Side-chain swaps in a nanobody against a bacterial BrnT family toxin

The target, a BrnT family toxin: MPLTFEWDANKARTNLAKHGIGFEEASTVFGDNLSLTILDPLHSEMEDRFVTIGTSHRGKLLVVVHTERGENMRIISARPARRREQKSYEEKTSEIQ

The starting nanobody (VHH), numbered sequentially along the chain: EVQLVESGGGLVQPGGSLRLSCAASGFNSRRYRMSWVRQAPGKGLEWIGEIVGLRLPKYNPSLKSLVTISRDNSKNTLYLQMNSLRAEDTATYYCTAAPLGSWTSRWDFEYWGQGTTVTVSS

Folding the sequences together gives this model.
């Protein structure tokens, strides 16, 4: 079954204004076979949050905060990776190759 | 205490299919990156793929058309479905787990199962 995504439309609009990243683009990070995921140290009472770093279809390295809501992937926020995060991503993914 | 137990290995003919299982205990596997890795006789380790949560499988590009990783949270069990098996798929197959607490290498496995052996032969 393919991944299905959901998000709050207002949050997507403010995220685009603040970070320059739309949630449609952010969702494409989950097609990056080299992406890395951790548990977000901040979490809600009802569900675990995850943080995924990976390359979007436009070639941008993004940090996407998300959770699982039943069968859906809920996108909470997305931003460009910082320089230190980019270096970590490159180091961790080059070890695989 | 974390434990991973693989099963489902055995002898299979070329072109056949096989499903391996990894029963996990002692932890909530949803909070772990669960992986399959294999080692052919006399060879190094080869990463097959991983899954995070319920819906985030990732695969070795050379194998992605031949394998499917899935999980059953009600049984805390990870699966590896292999199709169109070839003699080169003969290996010991391991289930592994790594905590999701920090960005770690795909090879930074904390827990390993004992392995299950798959032999593909006529």
């Amino acid at each position: 079954m393919p991944l299905t995504f959901e998000w709050d439309a207002n949050k997507a609009r403010t995220n685009l204004a603040k970070h320059g990243i739309g949630f449609e683009e952010a969702s494409t990070v989950f097609g990056d076979n080299l992406s890395l995921t951790i548990l977000d140290p901040l979490h809600s009472e009802m569900e675990d949050r995850f943080v995924t770093i990976g390359t979007s279809h436009r070639g941008k390295l993004l940090v996407v905060v998300h959770t699982e809501r039943g069968e859906n992937m809920r996108i909470i926020s997305a931003r460009p990776a910082r320089r230190r995060e980019q270096k970590s991503y490159e180091e961790k993914t080059s070890e695989i190759q | 205490e974390v434990q991973l137990v693989e099963s489902g290995g055995g002898l299979v003919q070329p072109g056949g299919s096989l499903r391996l299982s990894c029963a996990a205990s002692g932890f909530n596997s949803r909070r772990y990156r669960m992986s399959w890795v294999r080692q052919a006789p006399g060879k190094g380790l080869e990463w097959i793929g991983e899954i995070v949560g319920l819906r985030l499988p990732k695969y070795n590009p050379s194998l992605k058309s031949l394998v499917t990783i899935s999980r059953d949270n009600s049984k805390n069990t990870l699966y590896l479905q292999m199709n169109s098996l070839r003699a080169e798929d003969t290996a010991t197959y391991y289930c592994t787990a790594a905590p999701l607490g920090s960005w770690t290498s795909r090879w930074d496995f904390e827990y390993w199962g004992q392995g299950t052996t798959v032999t593909v032969s006529s």

All structures and effects described here came from computational prediction rather than measurement, so real binding may differ.

1. L100F weakened predicted affinity for the target. In the starting design, L100 in CDR3 rested against target I38, L39 and F50, and its backbone hydrogen-bonded to that of L39. With phenylalanine there, the nanobody could no longer be placed reliably. Both side chains are hydrophobic, so the likely problem was shape: a larger, rigid ring may not have fitted while the two backbones stayed paired. Leucine was kept.

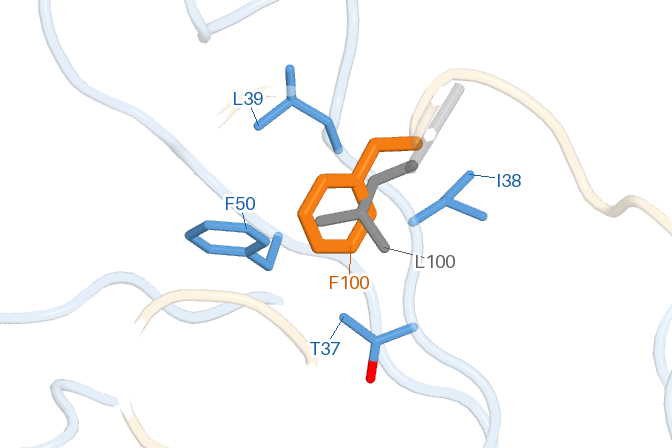
L100F beside target T37, I38, L39 and F50, with the old side chain in gray, the new one in orange and target residues in blue. Only one of the repeated predictions is pictured each time, with dashes for its possible hydrogen bonds; the description keeps to bonds found in a majority of the models.

2. Predicted affinity with L54A was essentially unaltered. L54 in CDR2 lay against target E68 and hydrogen-bonded to it through the binder's backbone. Alanine lost the packing but preserved the bond, which suggested that the main chain mattered more here than the side chain. The starting sequence remained the working design.

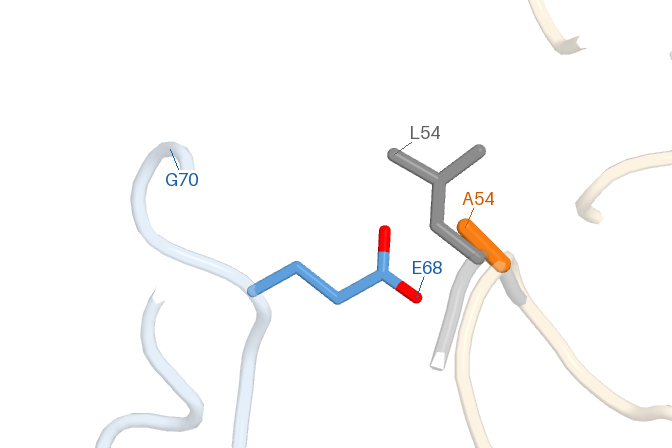
L54A with target E68 and G70.

3. In terms of modelled binding, S105A was neither a gain nor a loss relative to the working design. S105 in CDR3 made a hydrogen bond to target E95, whereas alanine, lacking the hydroxyl, only grazed target K92 and E95. Water competes for such bonds, which may be why losing this one cost so little. The swap was not kept.

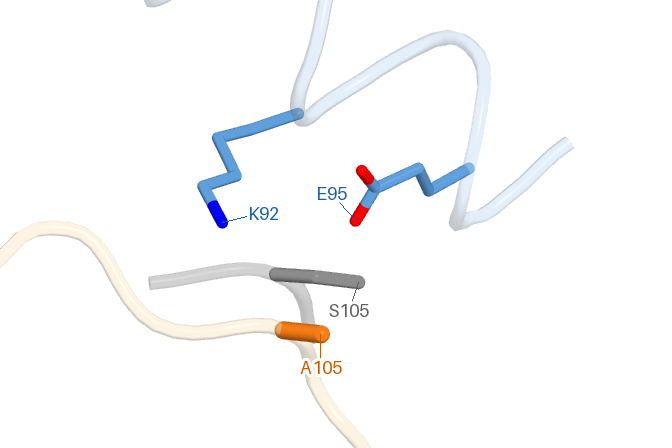
S105A with target K92 and E95.

4. Next came S105Y, and the predicted call was no real change in binding. Tyrosine replaced the hydrogen bond to target E95 with packing against the same residue. With serine, alanine and a large aromatic all faring alike, binder position 105 appeared to have spare room and no strong preference. Serine stayed.

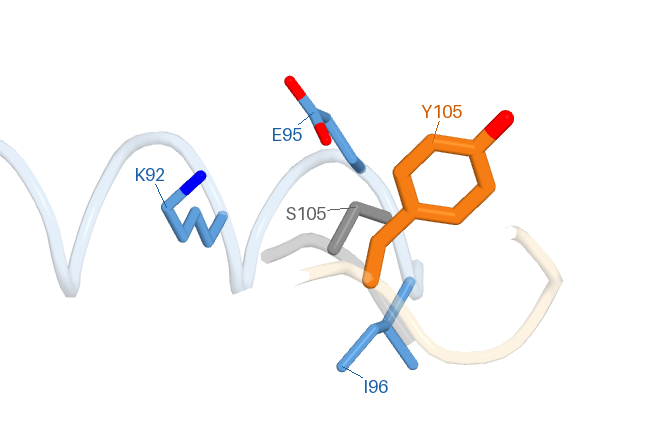
S105Y with target K92, E95 and I96.

5. W107F in the binder was expected to leave affinity intact. The CDR3 tryptophan only brushed target E95 and I96, while the smaller phenylalanine settled against both. Binder W103 also gained a backbone hydrogen bond to target K92, and binder R106 lost its bond to the backbone of target N33. These exchanges brought no net advantage, and the swap was set aside.

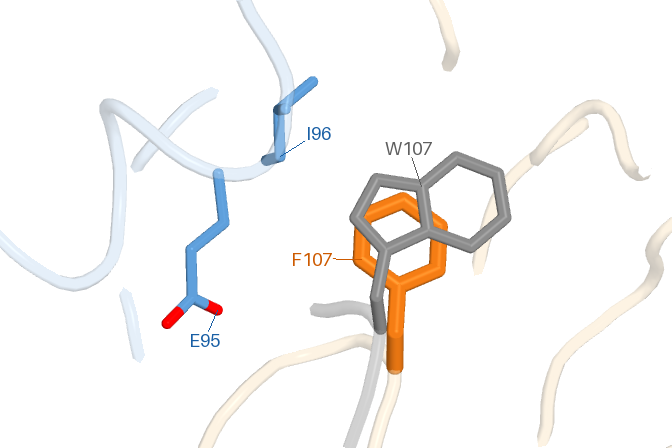
W107F with target E95 and I96.

6. T104S+W107L left predicted affinity about where it was. In CDR3, T104 had skimmed target L36 and K92, and serine retained only the light touch on K92. Leucine at 107 made no lasting target contact. Elsewhere, binder W47 came against target I96, and binder R106 traded a hydrogen bond to the target backbone at N33 for one at L34. The large ring at 107 thus seemed dispensable, but the pair was not adopted.

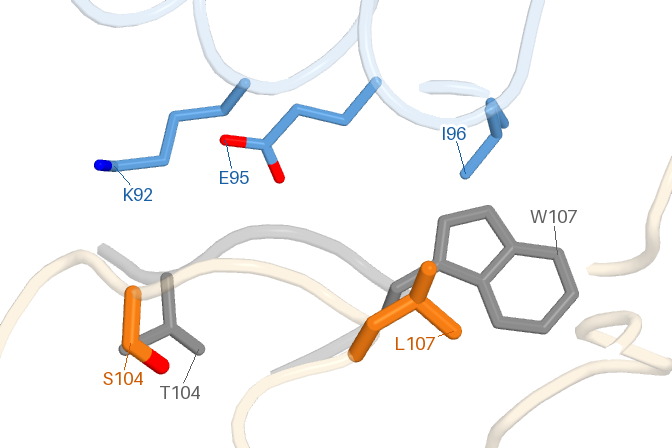
T104S+W107L with target K92, E95 and I96.

7. For R106M, computed affinity was effectively unaltered. The CDR3 arginine hydrogen-bonded to the target backbone at N33 and S35 and leaned on target I96. Methionine's side chain cannot donate those bonds, but it lay against target E95 and I96, and its backbone bonded to E95. Binder W47 also met target I96, and the backbone of binder T104 bonded to target K92. The new contacts may have offset the lost ones. Arginine was retained.

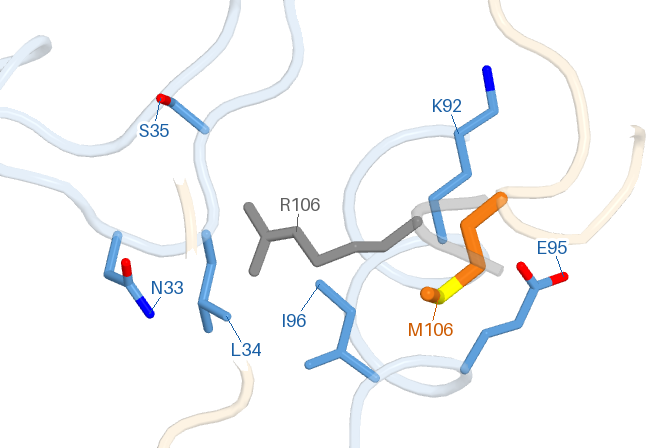
R106M with target N33, L34, S35, K92, E95 and I96.

8. As far as predicted binding went, S102T was level with the working design. Serine and threonine at this CDR3 position both made only glancing contact with target I38, so the extra methyl found little to do. Binder R30 gained a salt bridge to target D48, and binder R31 and R55 bonded to the target backbone at S44 and G70, respectively. Those additions brought no clear benefit, and the swap was dropped.

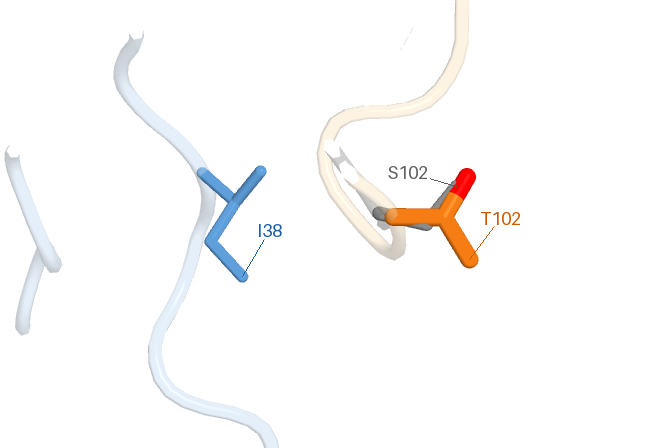
S102T with target I38.

9. The predicted call on L100F+T104V was reduced binding. With both CDR3 swaps present, no dependable bound arrangement emerged to compare with the fit of binder L100 against target I38, L39 and F50. L100F had done the same alone, making it the likely cause, although the effect of valine at 104 could not be separated out. Neither was carried forward.

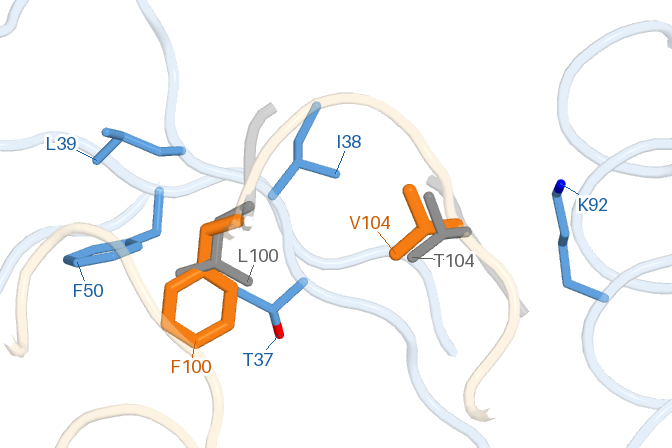
L100F+T104V with target T37, I38, L39, F50 and K92.

10. T104R+W107L was expected to raise affinity for the target, and it became the working design. Direct contacts explained little: R104 only grazed target K92, and L107 gave up tryptophan's faint contact with target E95 and I96. Elsewhere, binder R30 gained a salt bridge to target D48, binder W47 met target I96, and binder K58 hydrogen-bonded to target T37, while binder R106 lost its bond to target N33. Since T104S+W107L had been neutral, the comparison pointed to arginine at 104, at least alongside L107.

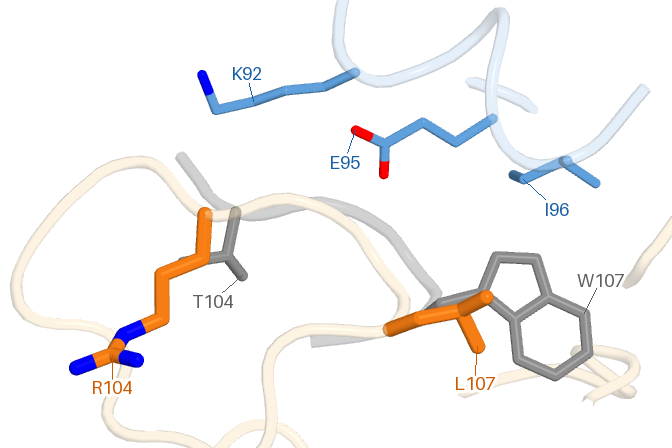
T104R+W107L with target K92, E95 and I96.

11. L56N left modelled affinity much as it was in the new working design. L56 in CDR2 sat against the hydrophobic target residues F30 and M73, and the polar asparagine held on to M73 alone. Leucine looked the more natural match for that surface, but its contact with F30 apparently added little. The swap was not taken up.

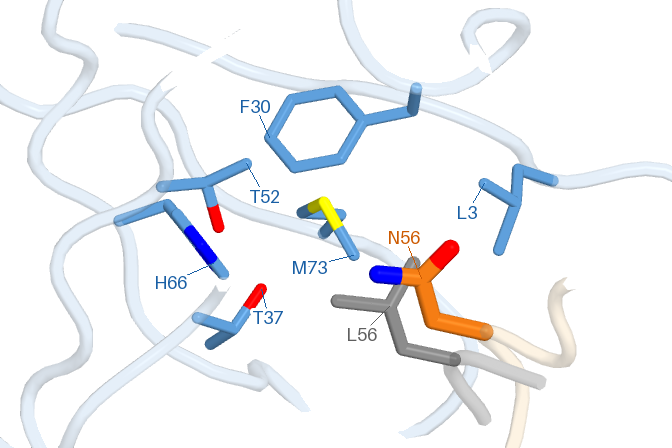
L56N with target L3, F30, T37, T52, H66 and M73.

12. Predicted affinity with R104D was compromised, so arginine stayed. Both side chains merely brushed target K92, and that contact did not explain the result, since a lysine should if anything welcome aspartate. One possibility was a longer-range effect of acidic target residues such as E95. That would fit arginine being favored, threonine and serine behaving alike, and aspartate falling behind arginine.

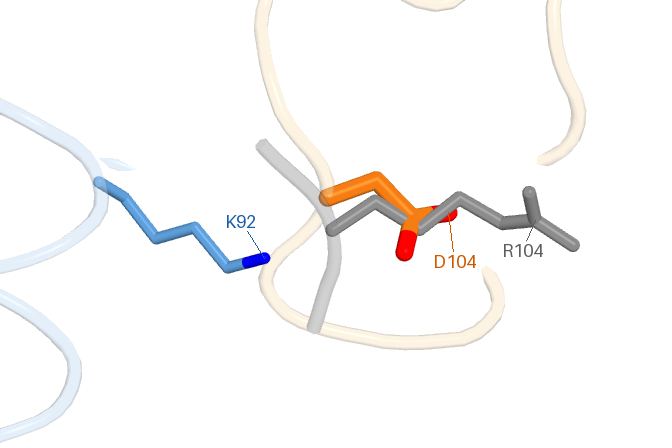
R104D with target K92.

13. In terms of computed binding, P57T was an improvement over the working design and was carried forward. The CDR2 proline had no persistent target contact, and threonine only just reached target N33. Binder W103 lost its packing against target K92, and binder R106 lost a bond to the backbone of target L34, so the contacts offered no clear reason for the gain. Removing proline frees the backbone and restores an amide hydrogen, which may have helped the neighboring CDR2 residues sit more comfortably.

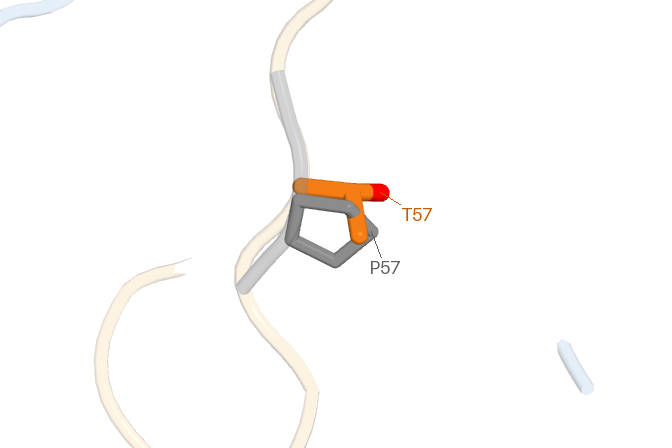
P57T, with no target residue near enough to be drawn.

14. R30Q came next, with a prediction of no appreciable effect on binding. R30 in CDR1 formed a salt bridge with target E68, while neutral glutamine found no stable partner. Binder R55 picked up a backbone hydrogen bond to target E68, and binder W103 regained contact with target K92. Either these compensated or the salt bridge was worth little. The working design kept R30.

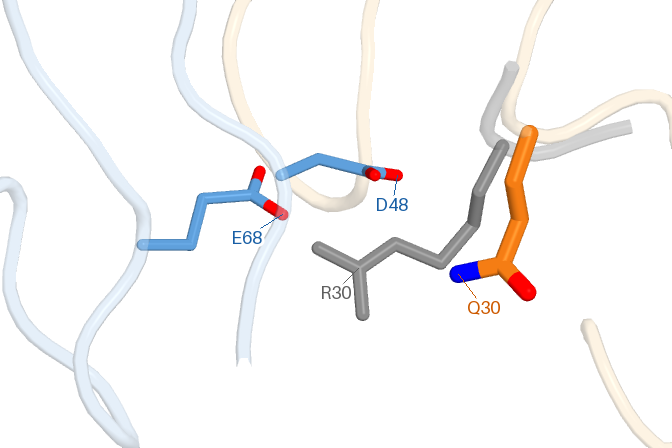
R30Q with target D48 and E68.

15. R55T in the binder was expected to leave affinity about the same. The long CDR2 arginine lay along target E71, whereas threonine made only marginal contact with target L3, E68 and E71. Neither length nor positive charge seemed necessary here, despite the acidic neighbors. The swap was not kept.

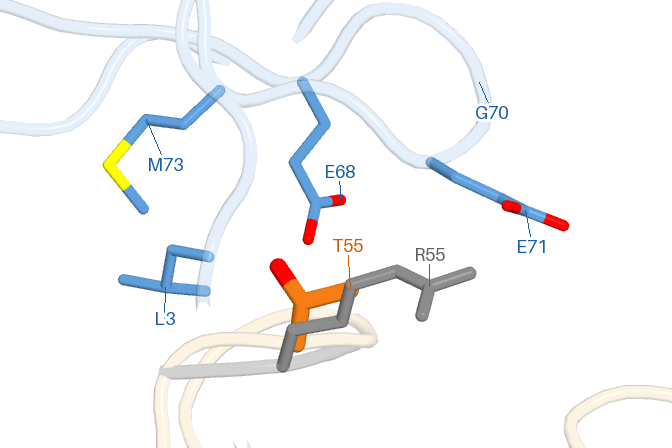
R55T with target L3, E68, G70, E71 and M73.

16. R30S made little difference to predicted affinity and was also passed over. Like glutamine, serine gave up the salt bridge to target E68 and made no sustained contact of its own. This time nothing new appeared elsewhere, which strengthened the inference that the bridge contributed little.

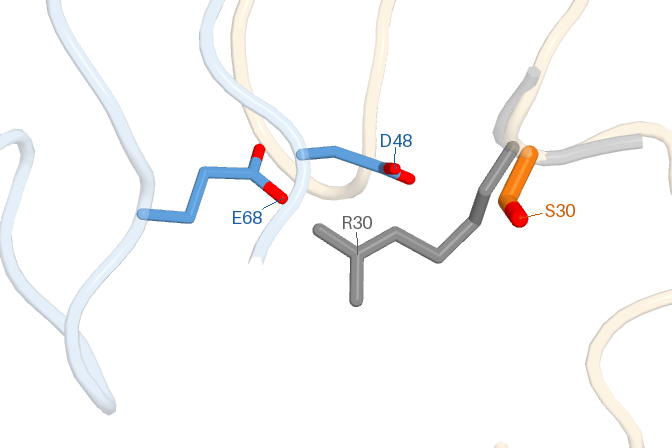
R30S with target D48 and E68.

17. Modelled affinity for S102T, now tried alongside T57, R104 and L107, was again unaltered. Either side chain only skirted target I38, and no other contacts shifted. The same result in two backgrounds suggested that this position could not use an extra methyl, and serine remained.

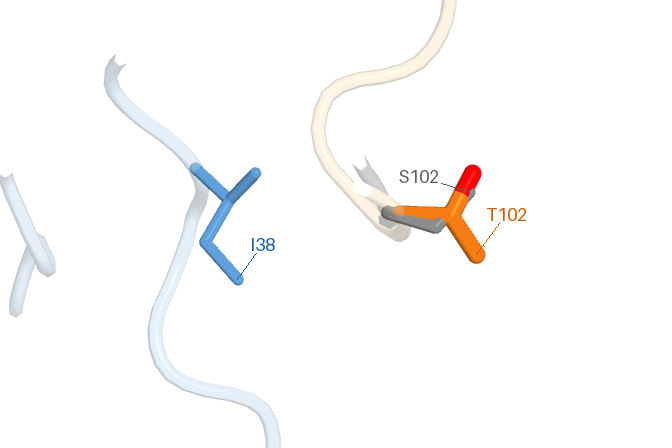
S102T beside target I38.

18. For predicted binding, K58L was neither a step forward nor a step back. K58 in CDR2 rested on target N33 and S35 and hydrogen-bonded to target T37 and the backbone of S35. Leucine kept only the packing against S35, while binder R106 gained a bond to the backbone of target L34. Lysine's bonds may have done little more than repay the cost of taking its charge out of water. Lysine stayed in place.

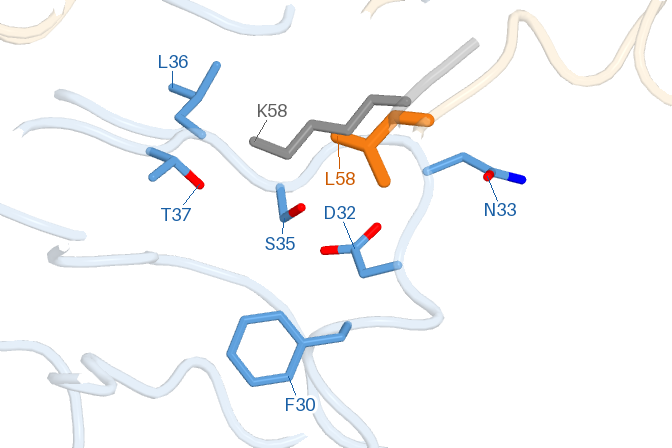
K58L with target F30, D32, N33, S35, L36 and T37.

19. For G101D, the predicted call was greatly enhanced binding, and the swap was kept. The CDR3 glycine had no consistent target contact, and aspartate only grazed target I38. Binder R30 lost its salt bridge to target E68, and binder K58 and R106 lost hydrogen bonds to target T37 and the S35 backbone, respectively. The contacts therefore did not account for so large a gain. Replacing a flexible glycine may have steadied the loop carrying binder L100 and W103, but no other swap at 101 separated that idea from an effect of charge.

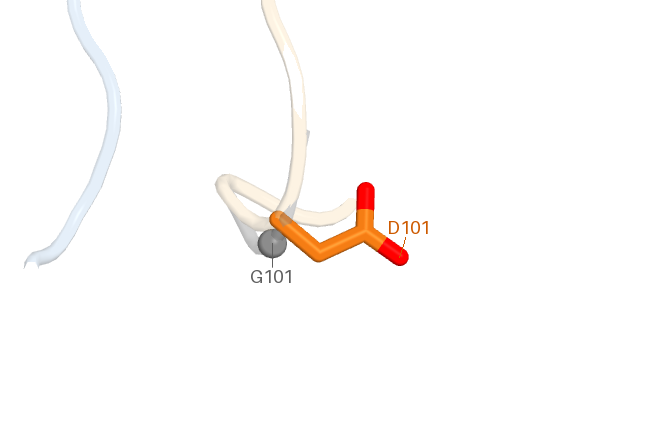
G101D, with no target residue close enough to be shown.

The best design overall carried P57T+G101D+T104R+W107L. It was predicted to bind far better than the start, and its interface was modelled with confidence.

Its sequence: EVQLVESGGGLVQPGGSLRLSCAASGFNSRRYRMSWVRQAPGKGLEWIGEIVGLRLTKYNPSLKSLVTISRDNSKNTLYLQMNSLRAEDTATYYCTAAPLDSWRSRLDFEYWGQGTTVTVSS

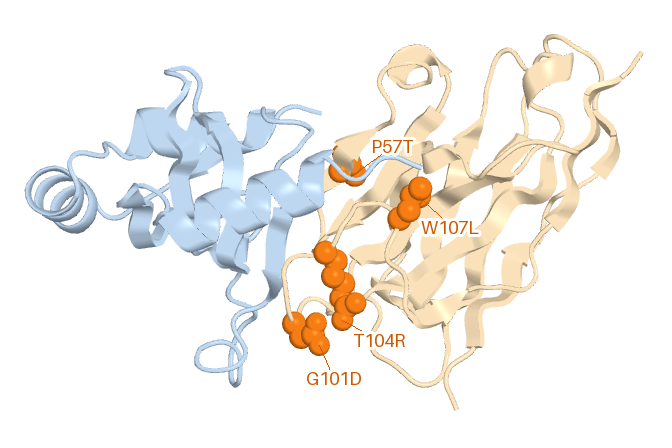
The whole final complex, with the target in pale blue, the binder in pale orange and the side chains of P57T+G101D+T104R+W107L as orange spheres.

Taken together, the predictions favored a binder that covered the target strand from L36 to L39 with well-fitted hydrophobic side chains. Binder L100 lay against target I38 and L39 and paired with the L39 backbone. Binder W103 spread over target L36, T37, I38, I53 and E85, and binder V52 met target T37 and F50. Around them, binder R31 formed a salt bridge with target D48, and the backbones of binder L54 and Y59 bonded to target E68 and N33. Binder R31, V52, Y59 and W103 were never swapped, so their importance was inferred from contacts alone.

The predicted gains came from binder positions that hardly met the target: aspartate at 101, threonine at 57, and arginine at 104 in the company of leucine at 107. Binder positions 30, 54, 55, 56, 58, 102, 105 and 106 tolerated the individual swaps tried, even when a hydrogen bond or salt bridge disappeared, but none of those swaps helped. The choices the predictions argued against were phenylalanine in place of leucine at 100 and aspartate in place of arginine at 104.